Designing a minibinder against a bacterial DUF1905 domain-containing protein

Target sequence: MRYNLRGKVWIYPGEAAWRFVNVSKQAARDIKENFGDSRRGFGSIPVTVKVGKTIWNTSIFPDSRSGTYLLPLKKEVRVEEGILAGKQLRYALTIRT

Starting binder sequence: NNEKEELSEKLEDIFEKIEKEAAKEMQKLFKIGEELGLEKEVEKLKEIMKKIFFSLYMAIINL

In silico complex, binder last:
């Protein structure tokens, strides 16, 4: 199942300045209902992500504050695709099973 | 640069294996703790483990 999503890129406060986008509430609910078996033992879910021409494997992590998932945006991908904090990001998300 | 990317990919693969094996072993510990009536301590340990693996993953992908 492939989710075509949008989200605003934000910076986690701290020295590392991690960048995330939150999976939409609708998609997060759908993932929880349909892919519970793909969850690792500590709650992360393995995914494949596509932004522009770049495809990479990563994980999404539960975010108890929003009830959704955090998608981390590694530096390599941000540089390649010009991903900027504060901007909307279009991405495709596929759960790895 | 290319060497850092290769290292990061290798570490992500190792992370997935370690997380899987750690979850299996920690489940045994969680079961023992629950049998001993230590449910609150088990829940705290689960949350600590979630934070540890999240932080490790973030360190790996930001090399």

All structures and outcomes below come from a predictive model rather than measurement, and real binding may differ.

Q: Binder Phe54, in the second helix, rests against target Trp18, Phe20, Phe61 and Leu70. What does Phe54 to Leu do?

A: It is predicted to be beneficial and becomes the running best. Leu54 keeps target Phe20 and Phe61, while binder Ala22 reaches target Phe42 and binder Glu47 hydrogen-bonds to target Ser64. Salt bridges to target Lys74 and Arg40 are lost, but the smaller side chain may let the helices settle better.

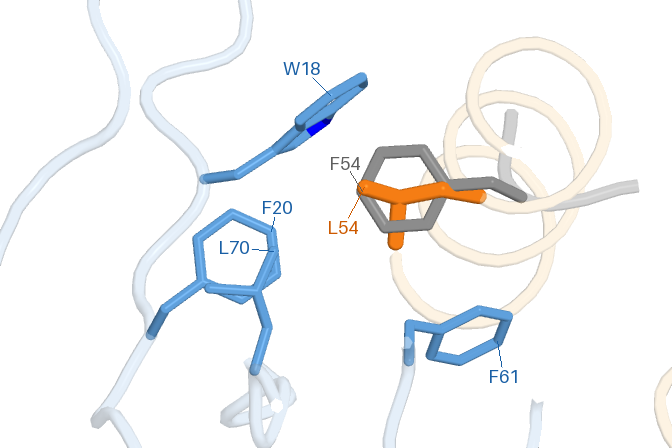
Phe54 to Leu beside target Trp18, Phe20, Phe61 and Leu70, with the old side chain gray, the new one orange and target residues blue. In every panel, a dashed line is a polar contact in that particular model; the text counts only contacts that most of the models share.

Q: Binder Glu12 grazes target Asn57, Glu19 meets target Arg40, Phe42 and Ser44, and Phe53 lies on target Phe42. How do Glu12 to Ile, Glu19 to Met and Phe53 to Leu fare?

A: The calculation disfavors them and yields no reliable complex. Losing the hydrogen bond from Glu19 to target Ser44 could contribute, though no substitution is isolated.

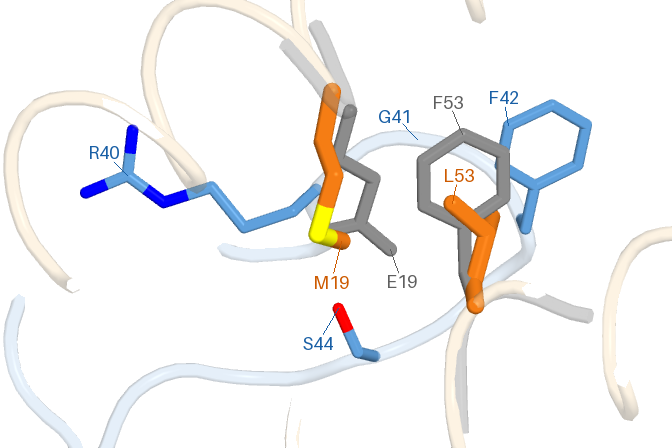
Glu19 to Met and Phe53 to Leu near target Arg40, Phe42 and Ser44.

Q: Binder Lys50 touches target Phe42 and Pro62, while binder Glu21 and Leu56 have no stable target contacts. What follows from Glu21 to Lys, Lys50 to Arg and Leu56 to Ile?

A: The set is favored, and all three are carried forward. Arg50 keeps both contacts and hydrogen-bonds to the backbone of target Phe42, plausibly thanks to its longer reach. The other two stay off the target but cannot be ruled out as contributors.

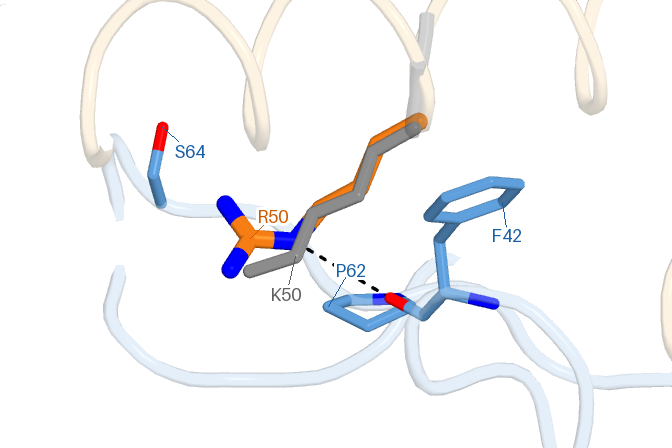
Lys50 to Arg near target Phe42, Pro62 and Ser64.

Q: Binder Glu16 forms a salt bridge with target Arg40, and Tyr57 hydrogen-bonds to target Thr58 while lying against Phe61 and Pro72. What about Glu16 to Tyr and Tyr57 to Trp, plus Phe53 to Lys beside target Phe42?

A: This step is predicted to be strongly deleterious. The binder shifts, and although Trp57 spreads across more of the target, the salt bridge and the hydrogen bonds to target Thr58 and Ser44 disappear. Extra bulk apparently cannot make up for them.

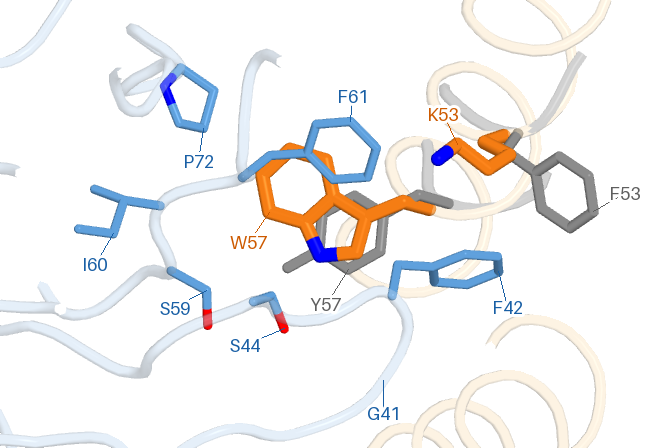
Tyr57 to Trp and Phe53 to Lys near target Phe42, Ser59, Phe61 and Pro72.

Q: Binder Arg50 bonds to the target Phe42 backbone, Ser55 touches target Trp18, and Asn62 brushes target Trp18, Lys74 and Lys75. How do Arg50 to Lys, Ser55 to Ala and Asn62 to Lys compare with the running best?

A: They are disfavored. Ala55 still touches target Trp18, but Lys50 lacks the backbone hydrogen bond, and Lys62 only grazes target Ala16. The missing bond, or added positive charge near the target's lysines, may be responsible.

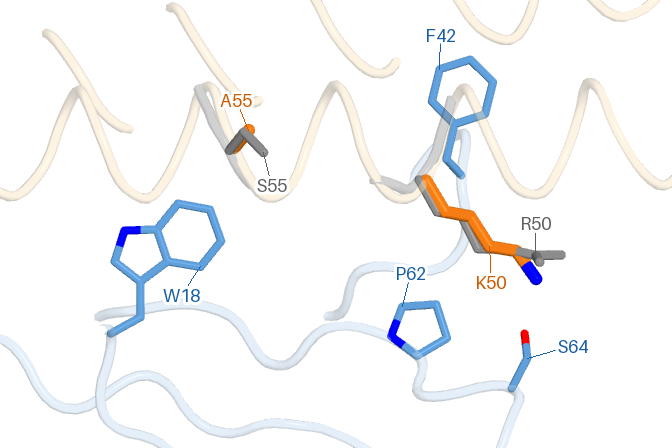
Arg50 to Lys and Ser55 to Ala near target Trp18, Phe42 and Pro62.

Q: Binder Leu54 sits on target Phe20 and Phe61. What happens with Leu54 to Phe alone?

A: The calculation strongly disfavors it. The ring regains target Trp18 and Leu70, but binder Glu47 loses its bond to target Ser64, and binder Phe30 leaves target Phe42. A better local fill seems to cost fit elsewhere.

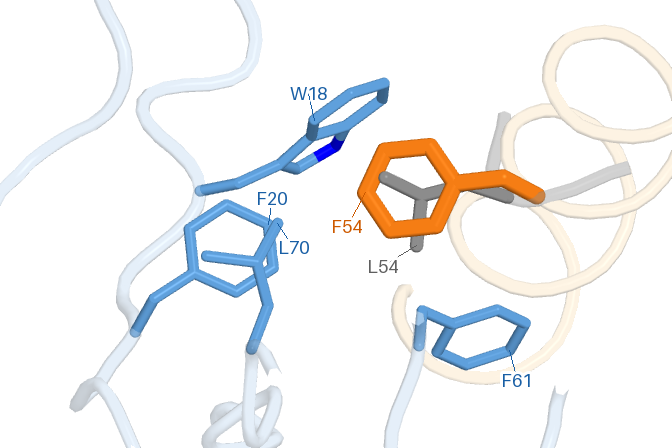
Leu54 to Phe among target Trp18, Phe20, Phe61 and Leu70.

Q: Binder Phe30 and Met49 both touch target Phe42, and Asn62 lightly contacts target Trp18, Lys74 and Lys75. What comes of Phe30 to Met, Met49 to Gln and Asn62 to Met?

A: The predicted effect is strongly deleterious, with no dependable placement of the binder. Polar glutamine may be a poor neighbor for the target Phe42 ring, although any of the three could be at fault.

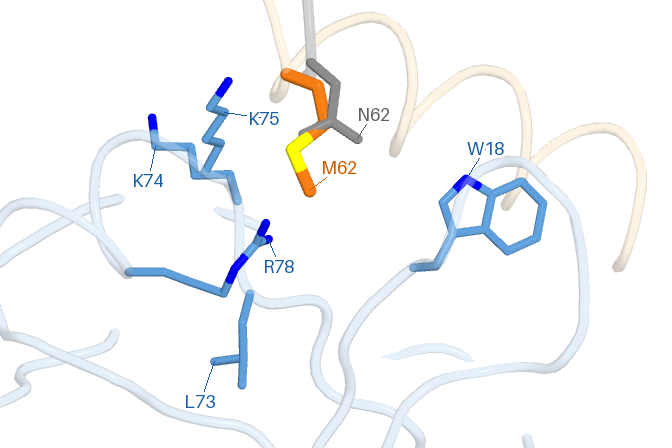
Asn62 to Met near target Trp18, Lys74, Lys75 and Arg78.

Q: Binder Glu19 touches target Gly41 and hydrogen-bonds to Ser44, whereas binder Phe15 and Leu38 make no lasting target contact. What is expected of Phe15 to Tyr, Glu19 to Lys and Leu38 to Phe?

A: They are strongly favored and together form the new running best. Lys19 keeps both interactions and also lies against target Phe42, probably using its long hydrocarbon stem. Tyr15 skims target Phe61, and Phe38, in a binder loop, stays off the target. These modest changes do not fully explain so large a gain.

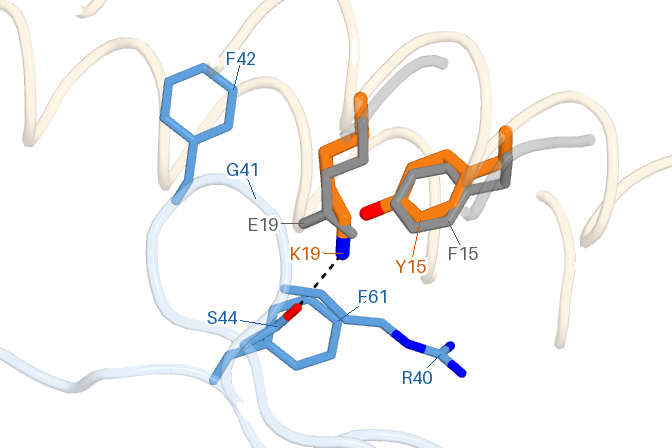
Glu19 to Lys and Phe15 to Tyr near target Gly41, Phe42, Ser44 and Phe61.

Q: Binder Ala22, in the first helix, rests on target Phe42. What does Ala22 to Leu do?

A: It is predicted to be neutral, so alanine stays. Leu22 hardly reaches the ring, while binder Phe30 regains contact with it, suggesting an even trade.

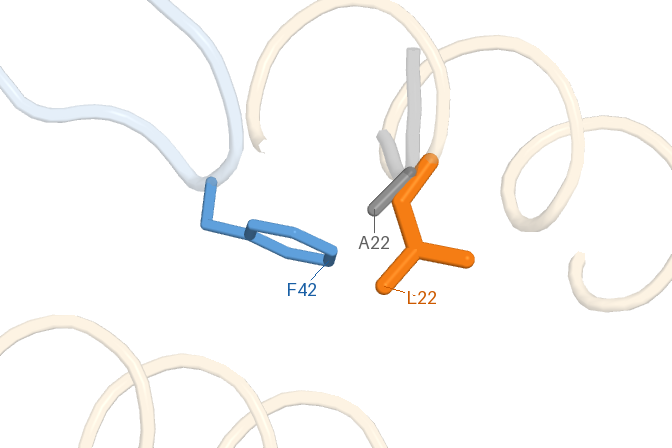
Ala22 to Leu beside target Phe42.

Q: Binder Ala23 meets target Gly41 and Phe42, Lys51 grazes target Tyr12, and Met58 lies against target Trp18, Phe20 and Pro72. How do Ala23 to Tyr, Lys51 to Pro and Met58 to Ala fare?

A: They are strongly disfavored, leaving no credible complex. Each is a plausible cause: tyrosine may crowd the target, proline tends to break helices, and alanine would leave a hydrophobic patch uncovered.

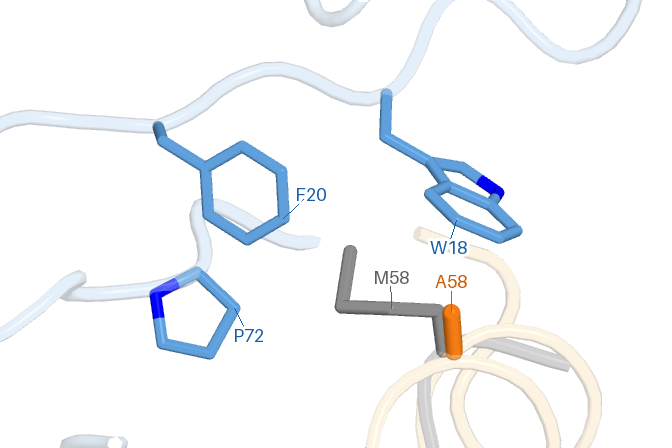
Met58 to Ala beside target Trp18, Phe20 and Pro72.

Q: Binder Ala22 and Met26 touch target Phe42, and Leu54 touches target Phe20 and Phe61. What about Ala22 to Asn, Met26 to Val and Leu54 to Val?

A: The calculation strongly disfavors the trio and cannot place the binder with confidence. Valine may be too short for these rings, and all three new residues are weaker helix formers.

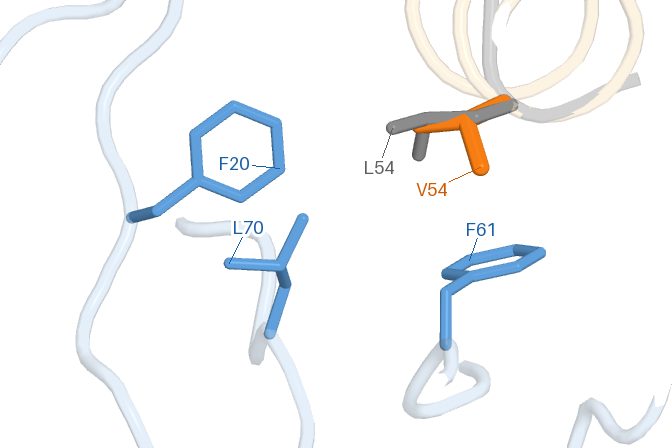
Leu54 to Val near target Phe20, Phe61 and Leu70.

Q: Binder Tyr15 skims target Phe61, Leu54 covers target Phe20 and Phe61, and Ile61 touches target Lys74. What follows from Tyr15 to Leu, Leu54 to Gly and Ile61 to Met?

A: A strongly deleterious result is predicted, without a trustworthy binding arrangement. Glycine is a likely suspect because it removes a central side chain and loosens the helix, but it is not tested alone.

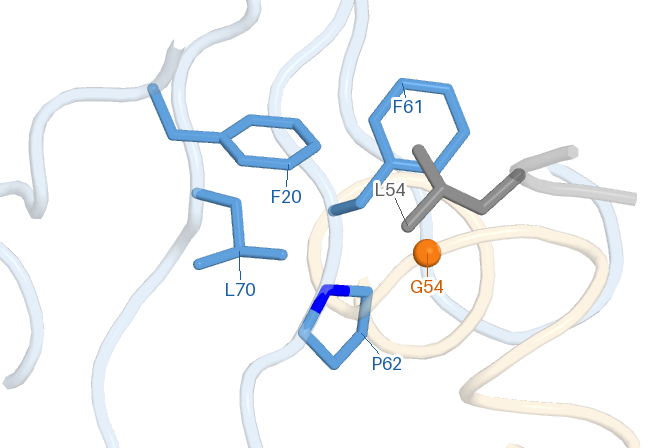
Leu54 to Gly near target Phe20, Phe61, Pro62 and Leu70.

Q: Binder Ala23 meets target Gly41 and Phe42, Arg50 rests on target Phe42 and Pro62, and Asn62 now hydrogen-bonds to the target Lys75 backbone. What do Ala23 to Phe, Arg50 to Val and Asn62 to Trp do?

A: They are strongly disfavored. Phe23 gains no new partners, Val50 no longer reaches target Pro62, and Trp62 makes no stable contact. Lost reach and the lost hydrogen bond may both matter.

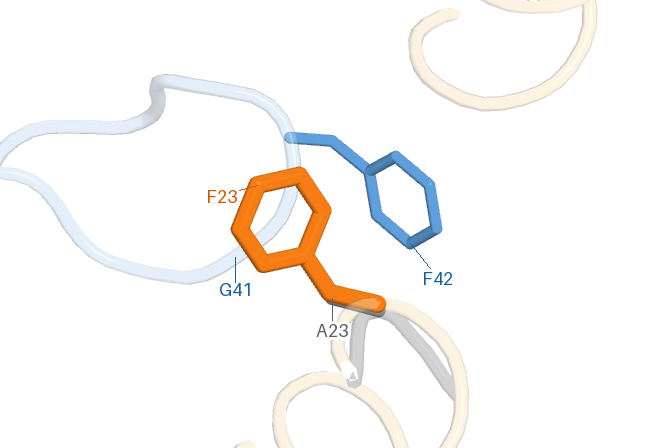
Ala23 to Phe beside target Gly41 and Phe42.

Q: Binder Lys19 contacts target Gly41, Phe42 and Ser44, Arg50 contacts target Phe42 and Pro62, and Leu54 contacts target Phe20 and Phe61. How do Lys19 to Arg, Arg50 to Glu and Leu54 to Ile compare?

A: The set is predicted to be strongly deleterious, and no convincing complex emerges. The charge reversal at binder position 50 may matter, as may the altered shapes at 19 and 54.

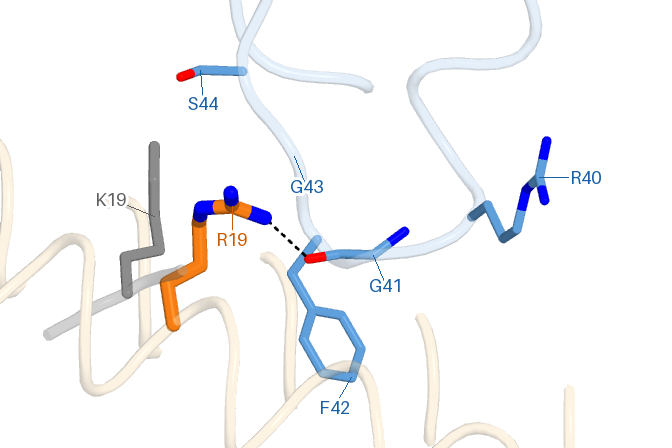
Lys19 to Arg near target Arg40, Gly41, Phe42 and Ser44.

Q: Binder Arg50, Leu54 and Met58 line one helix face, spanning target Phe42, Pro62, Phe61, Phe20, Trp18 and Pro72. What comes of Arg50 to Met, Leu54 to Met and Met58 to Phe?

A: The calculation strongly disfavors them. Met50 adds target Phe61, Met54 adds target Leu70, and Phe58 keeps the same partners. The contacts do not explain this outcome.

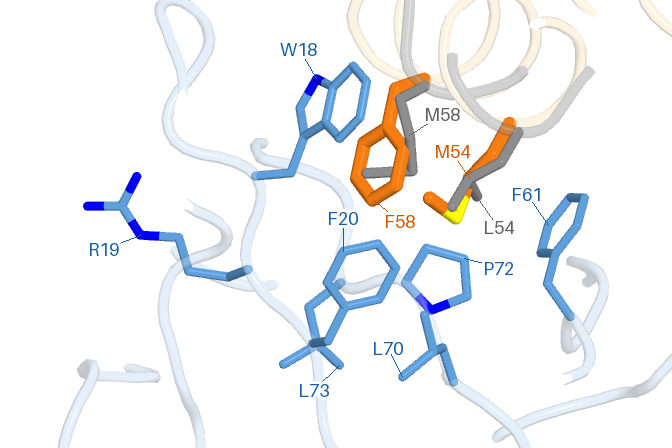
Met58 to Phe and Leu54 to Met near target Trp18, Phe20, Phe61, Leu70 and Pro72.

Q: Binder Glu16 pairs with target Arg40, while Arg50 and Phe53 flank target Phe42. What is expected of Glu16 to Arg, Arg50 to Lys and Phe53 to Leu?

A: They are predicted to be strongly deleterious. The salt bridge vanishes, Lys50 misses target Pro62, and binder Lys19 and Ala22 leave target Phe42, though Leu53 still touches it. Repulsion between Arg16 and target Arg40 may push the first helix aside.

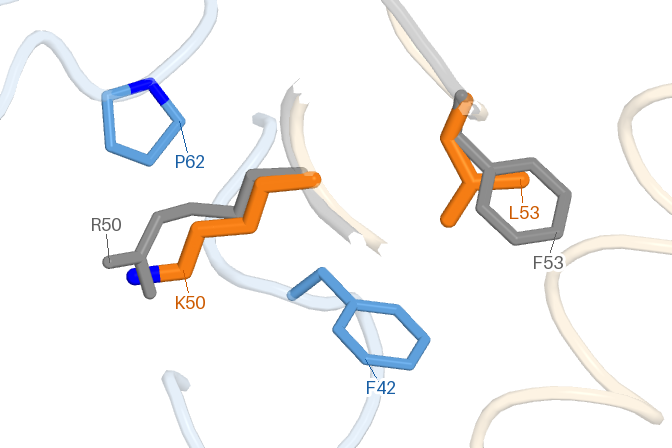
Arg50 to Lys and Phe53 to Leu near target Phe42 and Pro62.

Q: Binder Tyr15 skims target Phe61, Glu47 hydrogen-bonds to target Ser64, and Met49 touches target Phe42. How do Tyr15 to Trp, Glu47 to Leu and Met49 to Val fare?

A: This step is strongly disfavored, with the binder's position left uncertain. Leucine's side chain cannot hydrogen-bond, and valine may fall short of the ring, but the effects cannot be separated.

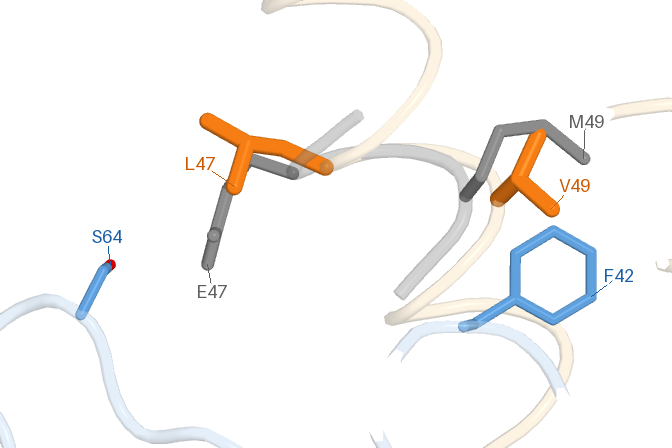
Met49 to Val and Glu47 to Leu near target Phe42 and Ser64.

Q: Binder Glu16 pairs with target Arg40, Arg50 lies on target Phe42 and Pro62, and Asn62 bonds to the target Lys75 backbone. What about Glu16 to Asn, Arg50 to Leu and Asn62 to Glu?

A: The combination is predicted to be deleterious. Glu62 keeps the backbone bond, touches target Lys74 and forms a salt bridge with target Arg78. However, Asn16 loses target Arg40 and Leu50 trades target Phe42 for Phe61, which may outweigh those gains.

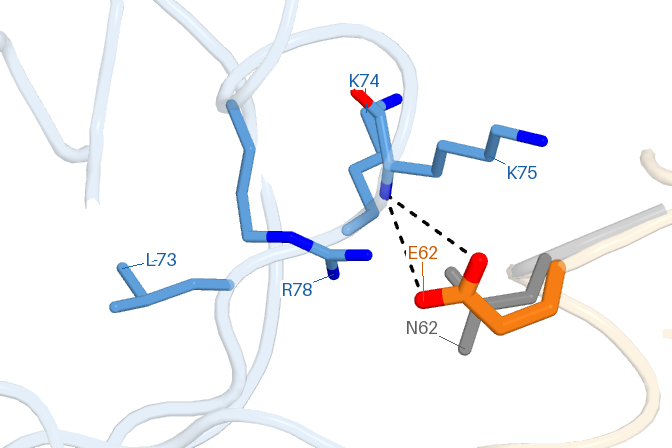
Asn62 to Glu near target Lys74, Lys75 and Arg78.

Q: Binder Leu54 still rests on target Phe20 and Phe61. What does Leu54 to Phe do now that the binder carries Tyr15, Lys19 and Phe38?

A: It is again strongly disfavored. The ring reaches target Trp18 and Leu70, but the bond to target Ser64 and contacts with target Gly41 go, and binder Glu5 and Glu9 approach the like-charged target Glu76. The larger side chain probably reseats the binder.

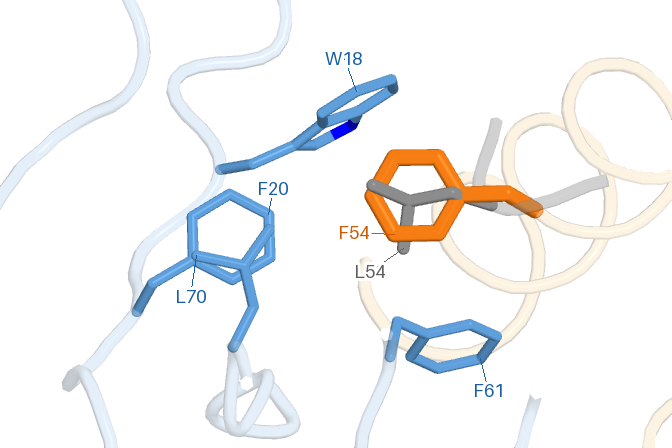
Leu54 to Phe among target Trp18, Phe20, Phe61 and Leu70.

The best design overall carries Phe15 to Tyr, Glu19 to Lys, Glu21 to Lys, Leu38 to Phe, Lys50 to Arg, Phe54 to Leu and Leu56 to Ile. The calculation strongly favors it over the start and models its interface confidently.

Final binder sequence: NNEKEELSEKLEDIYEKIKKKAAKEMQKLFKIGEELGFEKEVEKLKEIMRKIFLSIYMAIINL

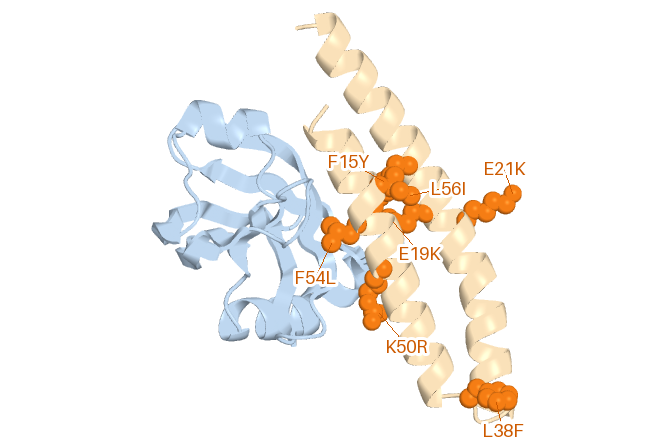
The whole final complex, with the target pale blue, the binder pale orange and side chains that differ from the start as orange spheres.

The predictions favor enclosing target Phe42 between both binder helices, using small Ala22 and Ala23, hydrophobic Met26, Met49 and Phe53, and the long stems of Lys19 and Arg50. Binder Leu54, Tyr57 and Met58 cover the hydrophobic surface of target Trp18, Phe20, Phe61 and Pro72. The clearest preference is for leucine over phenylalanine at position 54, as most other positions are changed only in groups.

Around this core, the favored design pairs binder Glu16 with target Arg40 and hydrogen-bonds binder Lys19, Glu47, Tyr57 and Asn62 to target Ser44, Ser64, Thr58 and the Lys75 backbone, respectively. The predictions argue against combinations that give up these polar links, shorten the hydrophobic side chains, put proline or glycine in the second helix, or add bulk merely to touch more of the target.